# Fitting a minibinder to a carboxymuconolactone decarboxylase-like protein

An arginine projects from a helix of the target, offering a binder both a positive charge to pair with and a long stalk to lean against. The target is a bacterial carboxymuconolactone decarboxylase-like domain-containing protein, and the binder is a three-helix design of 76 residues. All structures and outcomes here are computed rather than measured, so real binding may differ.

Target sequence: MKKKSKLPKPPKTFNDFCARYPDLERAWELINRAGETAGGLDEKTRRLIKLGISVGALREGAIHSGVRKASKMGISRRDIEQVVAMAAGTIGMPATVAAFSWVRDTLNDLKPRR

Starting binder: SGMTEEEAERKIVEFFLQFYEEDPVDPEEEKKEAKRVYEELKKELEENGASEEILEDLEDAYKYLEIYFDEEIKNQ

Here is the predicted structure of the unmutated complex.
């Protein structure tokens, strides 16, 4: 039997972290806004940079999300895959191939094979 | 037990943050994708013997995202 009697909550671990470090939560929101407005990079360029950072950090979920967003903005499969290729010199081949597989999985889900 | 509680908690947070932190380009499509990923993760956690508490945490996280996307859709 579920015990909640009100609105659903973010994950417990996320909530516990934000409760313990509220200054970090507020700083994180500011960091996100500051990055978006810090310069004149256009939206597609910022999206590709964010994807590259996610690839470098090997954040599988962020990679899936970033690929979906890049594709919806009209960024080509070739250019999205180029972001992964550019990471090899920094994160090494095993990590790069893992990231490539995640990018490919997302792109394949967006264009079902027939 | 094929998965630790800590590993399960990490997967739930990673699922949540995949969808929560960025303005969705297409919130209707993101809502559909969140449902698909939720169902896959739920199945994985169930197959690995996750506790009822863990499964409730995942379900709450998904329902929170559902509300979040419904609000994003209204504001378009």
């Amino acid at each position: 039997m579920k015990k909640k009697s009100k609105l659903p909550k973010p994950p417990k671990t996320f909530n516990d972290f934000c409760a313990r470090y509220p200054d970090l939560e507020r700083a994180w929101e500011l960091i996100n806004r500051a990055g978006e407005t810090a310069g004149g990079l256009d939206e597609k360029t910022r999206r590709l940079i964010k994807l590259g950072i996610s690839v470098g950090a090997l954040r599988e979920g962020a990679i899936h999300s970033g690929v979906r967003k890049a594709s919806k903005m009209g960024i080509s499969r070739r250019d999205i895959e180029q972001v992964v290729a550019m990471a090899a010199g920094t994160i090494g081949m095993p990590a790069t191939v893992a990231a490539f597989s995640w990018v490919r999985d997302t792109l394949n889900d967006l264009k079902p094979r027939r | 037990s094929g998965m630790t509680e800590e590993e399960a908690e990490r997967k739930i947070v990673e699922f949540f943050l995949q969808f929560y932190e960025e303005d969705p380009v297409d919130p209707e499509e993101e809502k559909k994708e969140a449902k698909r990923v939720y169902e896959e993760l739920k199945k994985e956690l169930e197959e690995n013997g996750a506790s009822e508490e863990i499964l409730e945490d995942l379900e709450d996280a998904y329902k929170y995202l559902e509300i979040y996307f419904d609000e994003e859709i209204k504001n378009q």

That arginine is target R68, surrounded at the start by binder Q18, F19, E30 and E33. Elsewhere, binder F16, A61 and Y64 meet the target's proline-rich loop, P8 to P11. Every swap is in the binder, and each mutant is compared with the parent, the best design so far. Swaps carry forward only when a mutant becomes the parent.

## 1. E9->H/L17->M/D26->R/D60->W

This mutant is predicted to impair binding severely. In the parent, L17 rests on target F14 and D26 forms a salt bridge with target K72, while E9 and D60 only graze the target. The mutant cannot be placed reliably. An arginine facing K72 may be repelled, but any of the swaps could contribute.

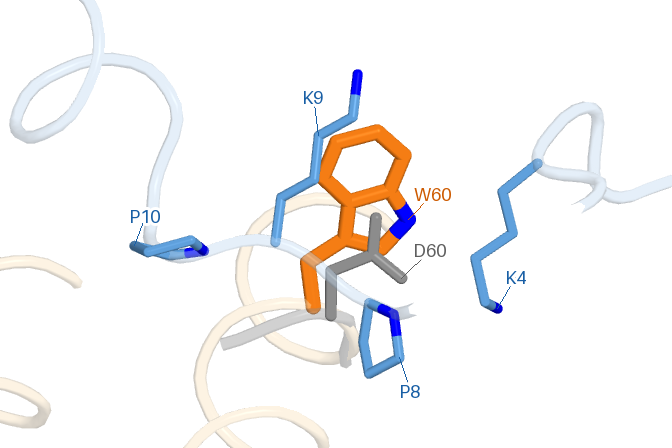
D60->W near target K4, P8, K9 and P10, overlaid on the parent's pose, with the old side chain gray, the new one orange and target residues blue. The close-ups each come from a single predicted structure, whose polar contacts are dashed; the description keeps to bonds found in a majority of the models.

## 2. F19->L/E21->K/D23->M/E53->P

Together these swaps are predicted to impair binding greatly, and no dependable complex emerges. The parent's F19 leans on target R68, and E21 hydrogen-bonds to target W28. Lysine may suit this basic surface poorly, while proline could distort helix 3 even from a position without steady target contact.

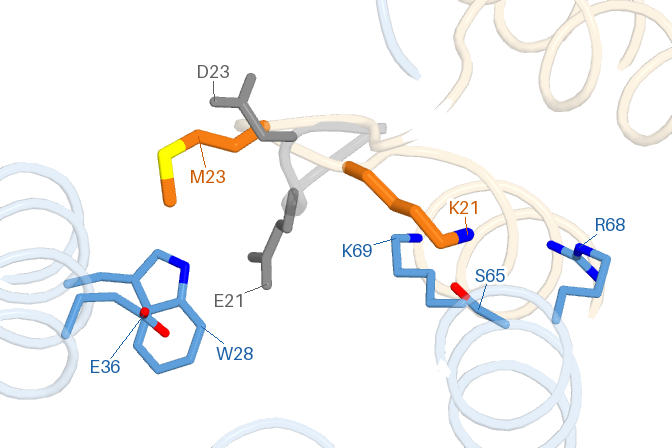
D23->M and E21->K, overlaid on the parent's pose, near target W28, S65, R68 and K69.

## 3. R36->L

Leucine here is predicted to impair binding. Binder R36, on helix 2, pairs with target D109, an acid in a largely basic site. The mutant's placement is uncertain, but leucine cannot form that salt bridge, which likely explains the loss.

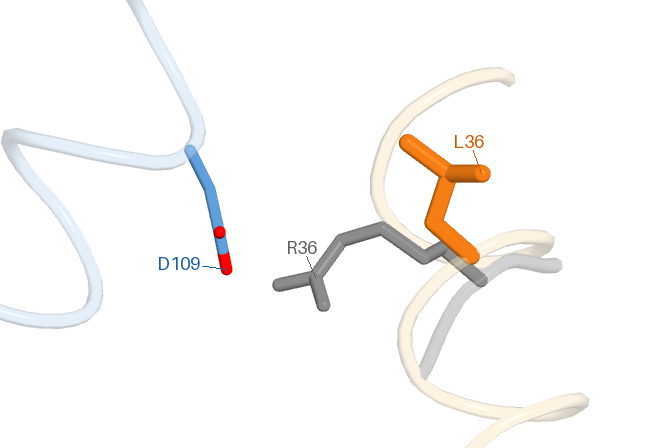
R36->L beside target D109.

## 4. L17->H/D57->Q

The pair is predicted to impair binding. In the parent, L17 touches target F14, while D57 lies against target P11 and hydrogen-bonds to the backbone of K12. A more polar residue at 17 or a longer one at 57 could disturb these contacts, though the new arrangement is unresolved.

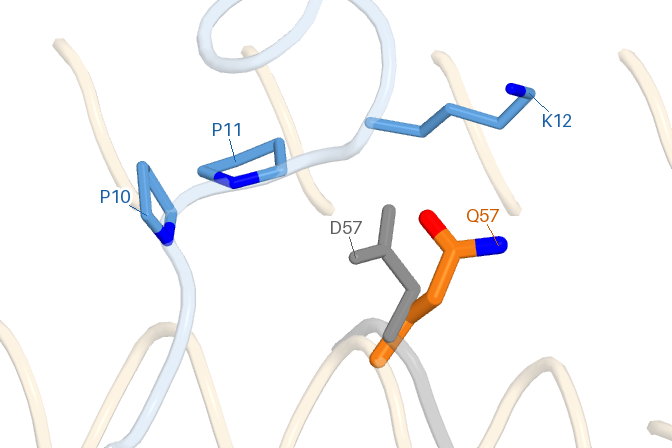
D57->Q beside target P10, P11 and K12.

## 5. Y64->I

This single swap is predicted to impair binding sharply, leaving no trustworthy pose. Binder Y64 lies along target P8, K9 and P10. Aromatic rings stack well against prolines, and branched isoleucine probably cannot replace that flat surface.

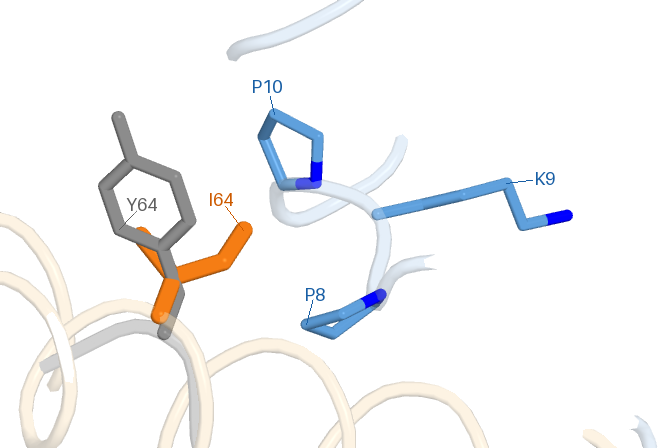
Y64->I beside target P8, K9 and P10.

## 6. E9->A/Q18->S/E29->M/E59->A

This combination is predicted to impair binding. Binder S18 keeps the contacts with target G61 and S65 but loses the hydrogen bond to R68, presumably for lack of reach. M29 gains packing against target K72, and the alanines change little. Binder E22 also loses its salt bridge to target K69, and binder V25 leaves K72, so the cost may be shared.

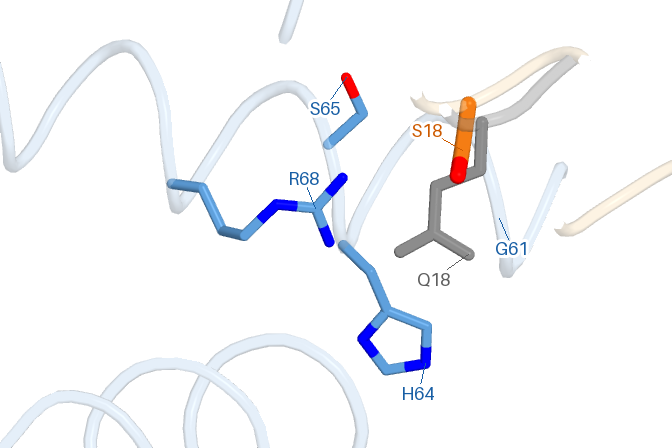
Q18->S among target G61, H64, S65 and R68.

## 7. Q18->E/E52->D

These swaps are predicted to improve binding, and the mutant becomes the parent. Binder E18 still touches target G61 and turns the hydrogen bond with R68 into a salt bridge. Nearby, binder E21 gains bonds to target S65 and K69 but stops packing against W28, and binder E22 loses its bridge to target R47. Position 52 has no steady contact before or after, so E18 is the likelier cause, although it is not tested alone.

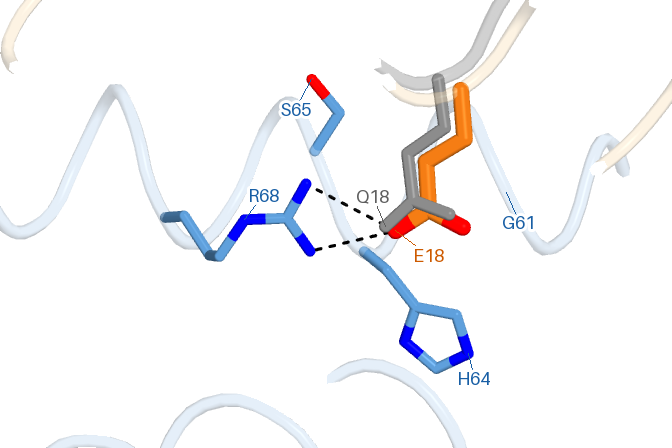
Q18->E among target G61, H64, S65 and R68.

## 8. E18->K/E29->Q

The mutant is predicted to impair binding badly. It removes the acids that pair with target R68 and R113, respectively, and finds no convincing pose. Lysine at 18 plausibly turns attraction to R68 into repulsion.

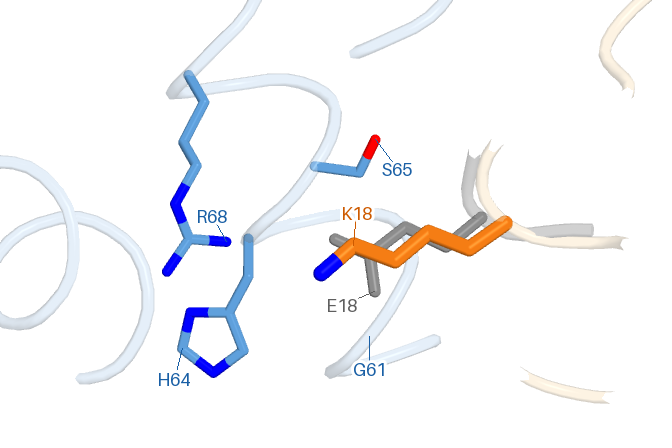
E18->K among target G61, H64, S65 and R68.

## 9. E22->S

Serine at this loop position is predicted to impair binding. The parent's E22 touches target N32 and pairs with K50, whereas S22 holds no steady contact. Binder V25 and D26 also stop packing against target K72, suggesting that E22 helps seat the whole loop.

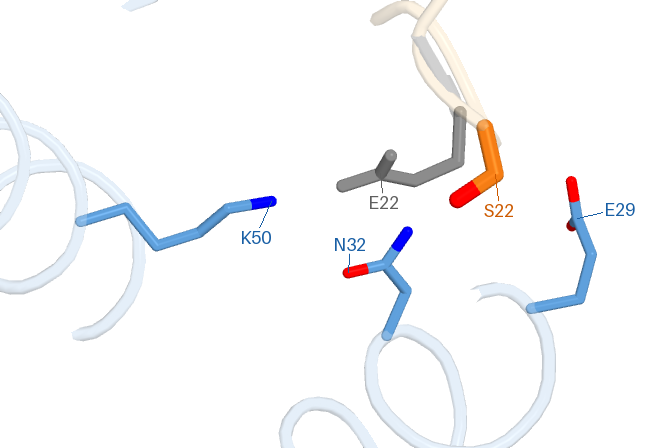
E22->S near target E29, N32 and K50.

## 10. F16->V/F19->Y

Changing both rings is predicted to impair binding severely. Binder F16 nestles among target P10, P11 and F14, and binder F19 meets target R68. Valine probably underfills the first site, but without a reliable pose or separate swaps, tyrosine's part is unknown.

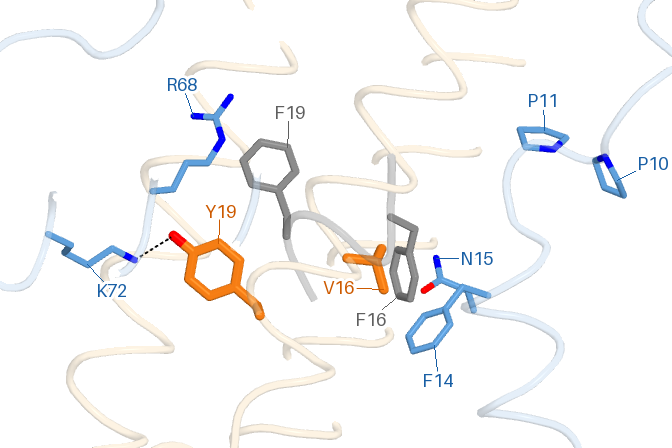
F16->V and F19->Y with target P10, P11, F14 and R68.

## 11. F19->H/D57->E

This pair is predicted to impair binding greatly, and its placement is unclear. Histidine offers target R68 a smaller, more polar ring. Glutamate keeps the charge at 57, but its extra length may spoil the hydrogen bond to the target's K12 backbone.

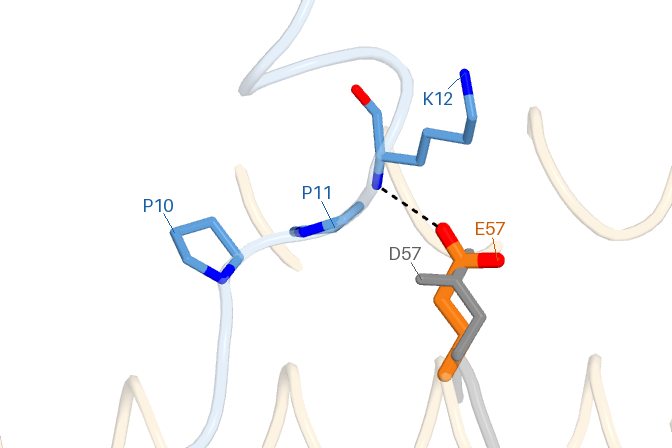
D57->E beside target P10, P11 and K12.

## 12. E22->Q

Glutamine is predicted to impair binding. It gives up the contacts with target N32 and K50 and merely brushes target E29. Because glutamine is nearly the size of glutamate, the result suggests that position 22 needs charge as well as reach.

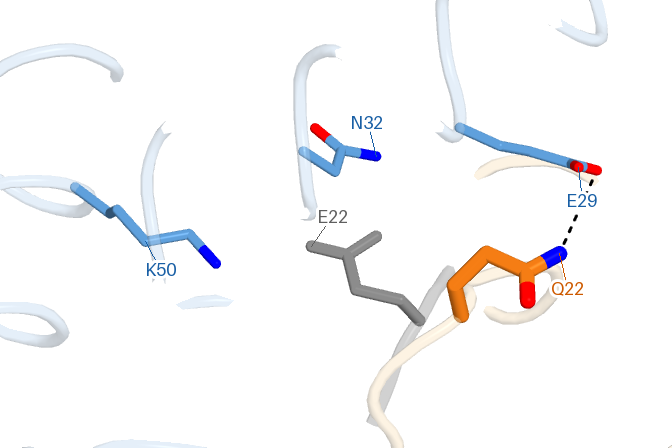
E22->Q near target E29, N32 and K50.

## 13. F16->W

Tryptophan is predicted to improve binding greatly, and it joins E18 and D52 in the parent. It meets the same target residues as phenylalanine, P10, P11 and F14, so its larger ring probably fills the space better. The surroundings also adjust: binder V13 reaches target P11, and binder E21 returns to target W28 while releasing S65 and K69. Binder Y20 loses touch with target F14.

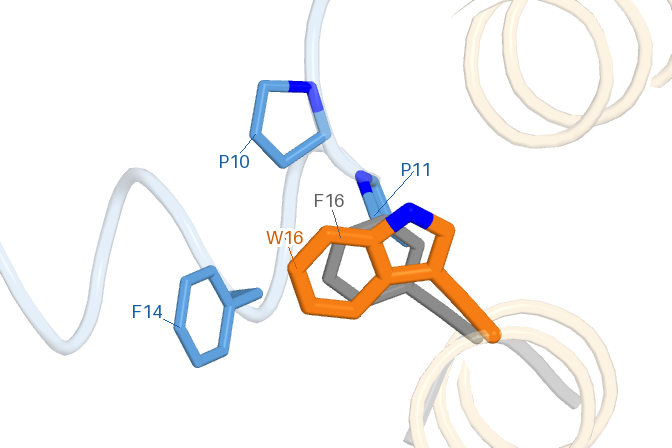
F16->W among target P10, P11 and F14.

## 14. A61->L

This swap is predicted to impair binding sharply. Binder A61 sits against target P11, and the leucine mutant has no credible docked arrangement. The same loop that accommodates a larger ring at 16 seems to leave little room at 61.

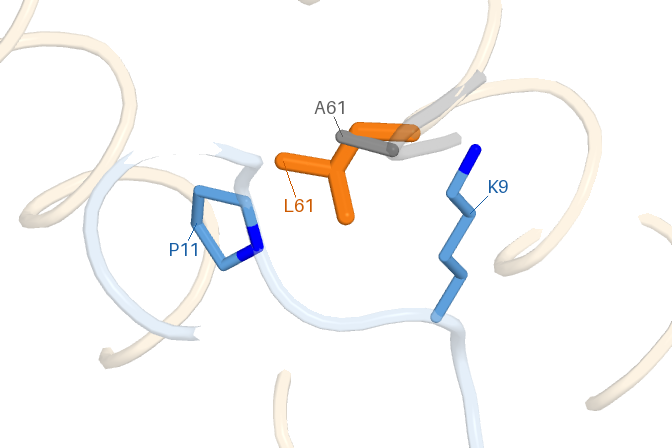
A61->L beside target K9 and P11.

## 15. L17->I/D60->S

The two swaps are predicted to impair binding heavily. Binder L17 touches target F14 and W28, while I17 only skims R59. S60 trades packing against target P8 for a hydrogen bond to the K9 backbone, which binder A61 now bonds to as well. The lost packing at 17 may outweigh these gains, perhaps because isoleucine branches too near the backbone.

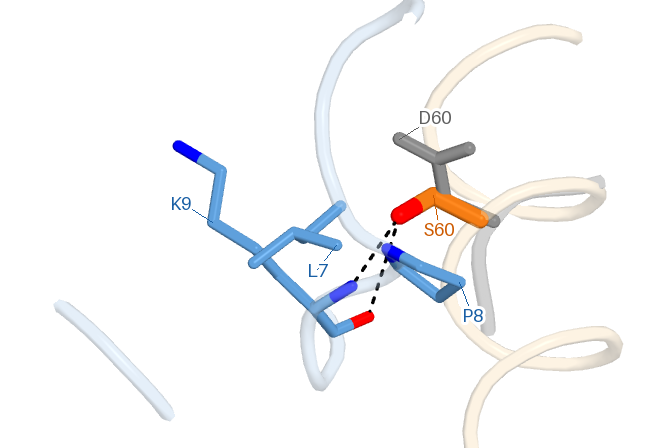
D60->S beside target L7, P8 and K9.

## 16. E22->M/D60->S

This mutant is predicted to impair binding severely. In the current parent, E22 bridges to target R47 and K50, whereas M22 only rests against target E29. The bonds to target K9 reappear, but binder E18 loses target S65, and binder E21 loses its packing against target W28 and its bridge to R59. Removing the acid is a likely cause, though S60 is never tested alone and may share the blame.

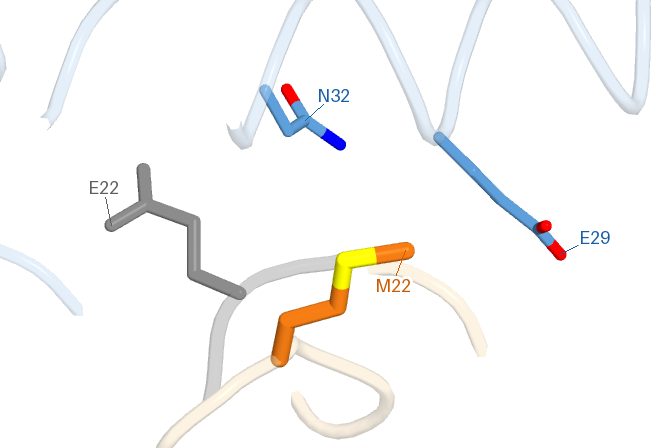
E22->M near target E29 and N32, with the parent overlaid on the mutant's pose.

## 17. D23->P/E29->L/E33->V/D60->G

This set is predicted to improve binding and is carried forward. Where binder E29 barely reaches target K72, L29 lies against R68, K72 and L110, showing how the stalks of basic residues can serve as nonpolar surface. V33 keeps the contact with target R68, and P23 stays peripheral.

On helix 3, G60 gives up target P8, and both G60 and A61 form backbone-to-backbone hydrogen bonds with target K9. Binder E30 gains a bridge to target K69 and binder E56 meets target K6, although binder L17 leaves target F14. No single swap can be credited.

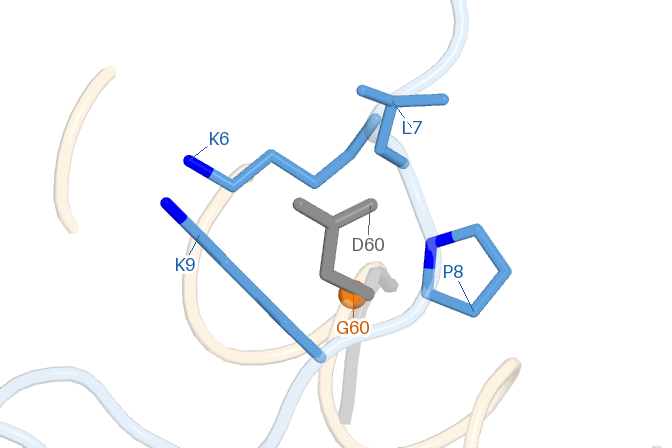
D60->G beside target K6, L7, P8 and K9.

## 18. R36->Y

Tyrosine at 36 is predicted to impair binding greatly. The salt bridge to target D109 disappears with no steady contact in its place. Binder L29 also leaves target R68, and binder E30 loses target K69. Taken with R36->L, this suggests that the arginine anchors helix 2.

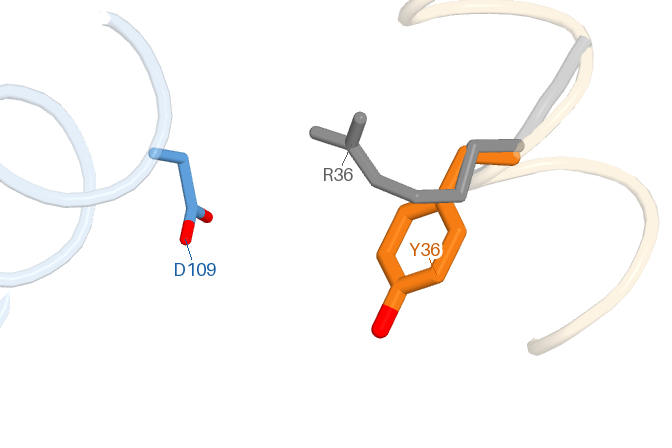
R36->Y beside target D109.

## 19. V13->A/E18->K/E21->D/E59->K

These swaps are predicted to impair binding severely. Binder K18 keeps target G61 but loses S65 and R68, and the shorter D21 keeps its backbone bond with target N32 but loses W28 and R59. A13 no longer reaches target P11, and K59 drops target K6. Reversing charges against a basic surface probably contributes, alongside the lost packing.

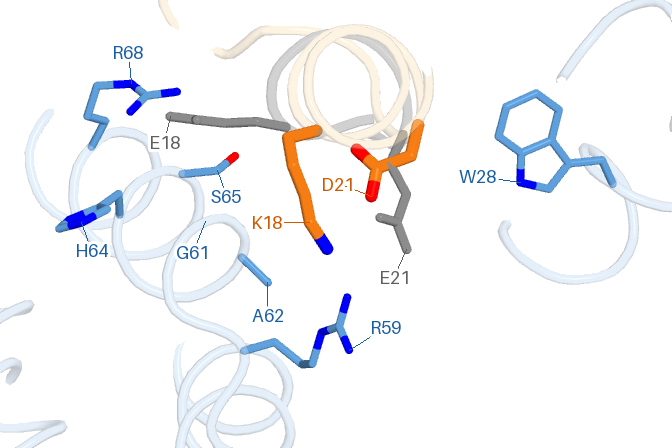
E18->K and E21->D near target W28, R59, G61, S65 and R68.

## What this target wants from a binder

The best design is mutant 17, which carries F16->W/Q18->E/D23->P/E29->L/E33->V/E52->D/D60->G and is predicted to bind far better than the start.

Final binder: SGMTEEEAERKIVEFWLEFYEEPPVDPELEKKVAKRVYEELKKELEENGASDEILEDLEGAYKYLEIYFDEEIKNQ

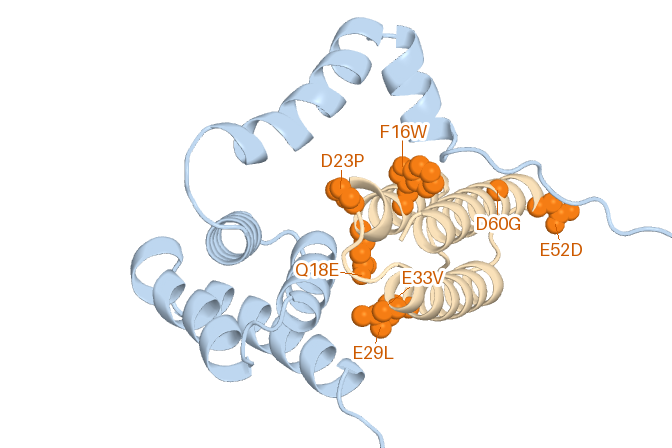
The final complex, with the target pale blue, the binder pale orange and side chains that differ from the start as orange spheres.

Along the target's proline-rich loop, the predictions favor broad aromatic rings, binder W16 and Y64, and a small residue at 61. Single swaps support each choice. Binder G60 and D57, which bond to the target backbone, and L17, which meets target W28, are supported only by combined swaps.

On the target's basic helical surface, the predictions favor glutamate at binder position 22 and, less directly, at 18 and 21. Binder F19, L29 and V33 supply nonpolar packing around target R68, while position 36 favors arginine opposite target D109.

The changes to avoid, on these predictions, are neutralizing binder E22 or R36, placing positive charges opposite the target's basic residues, replacing the rings at 16 or 64 with branched side chains, and adding bulk at 61.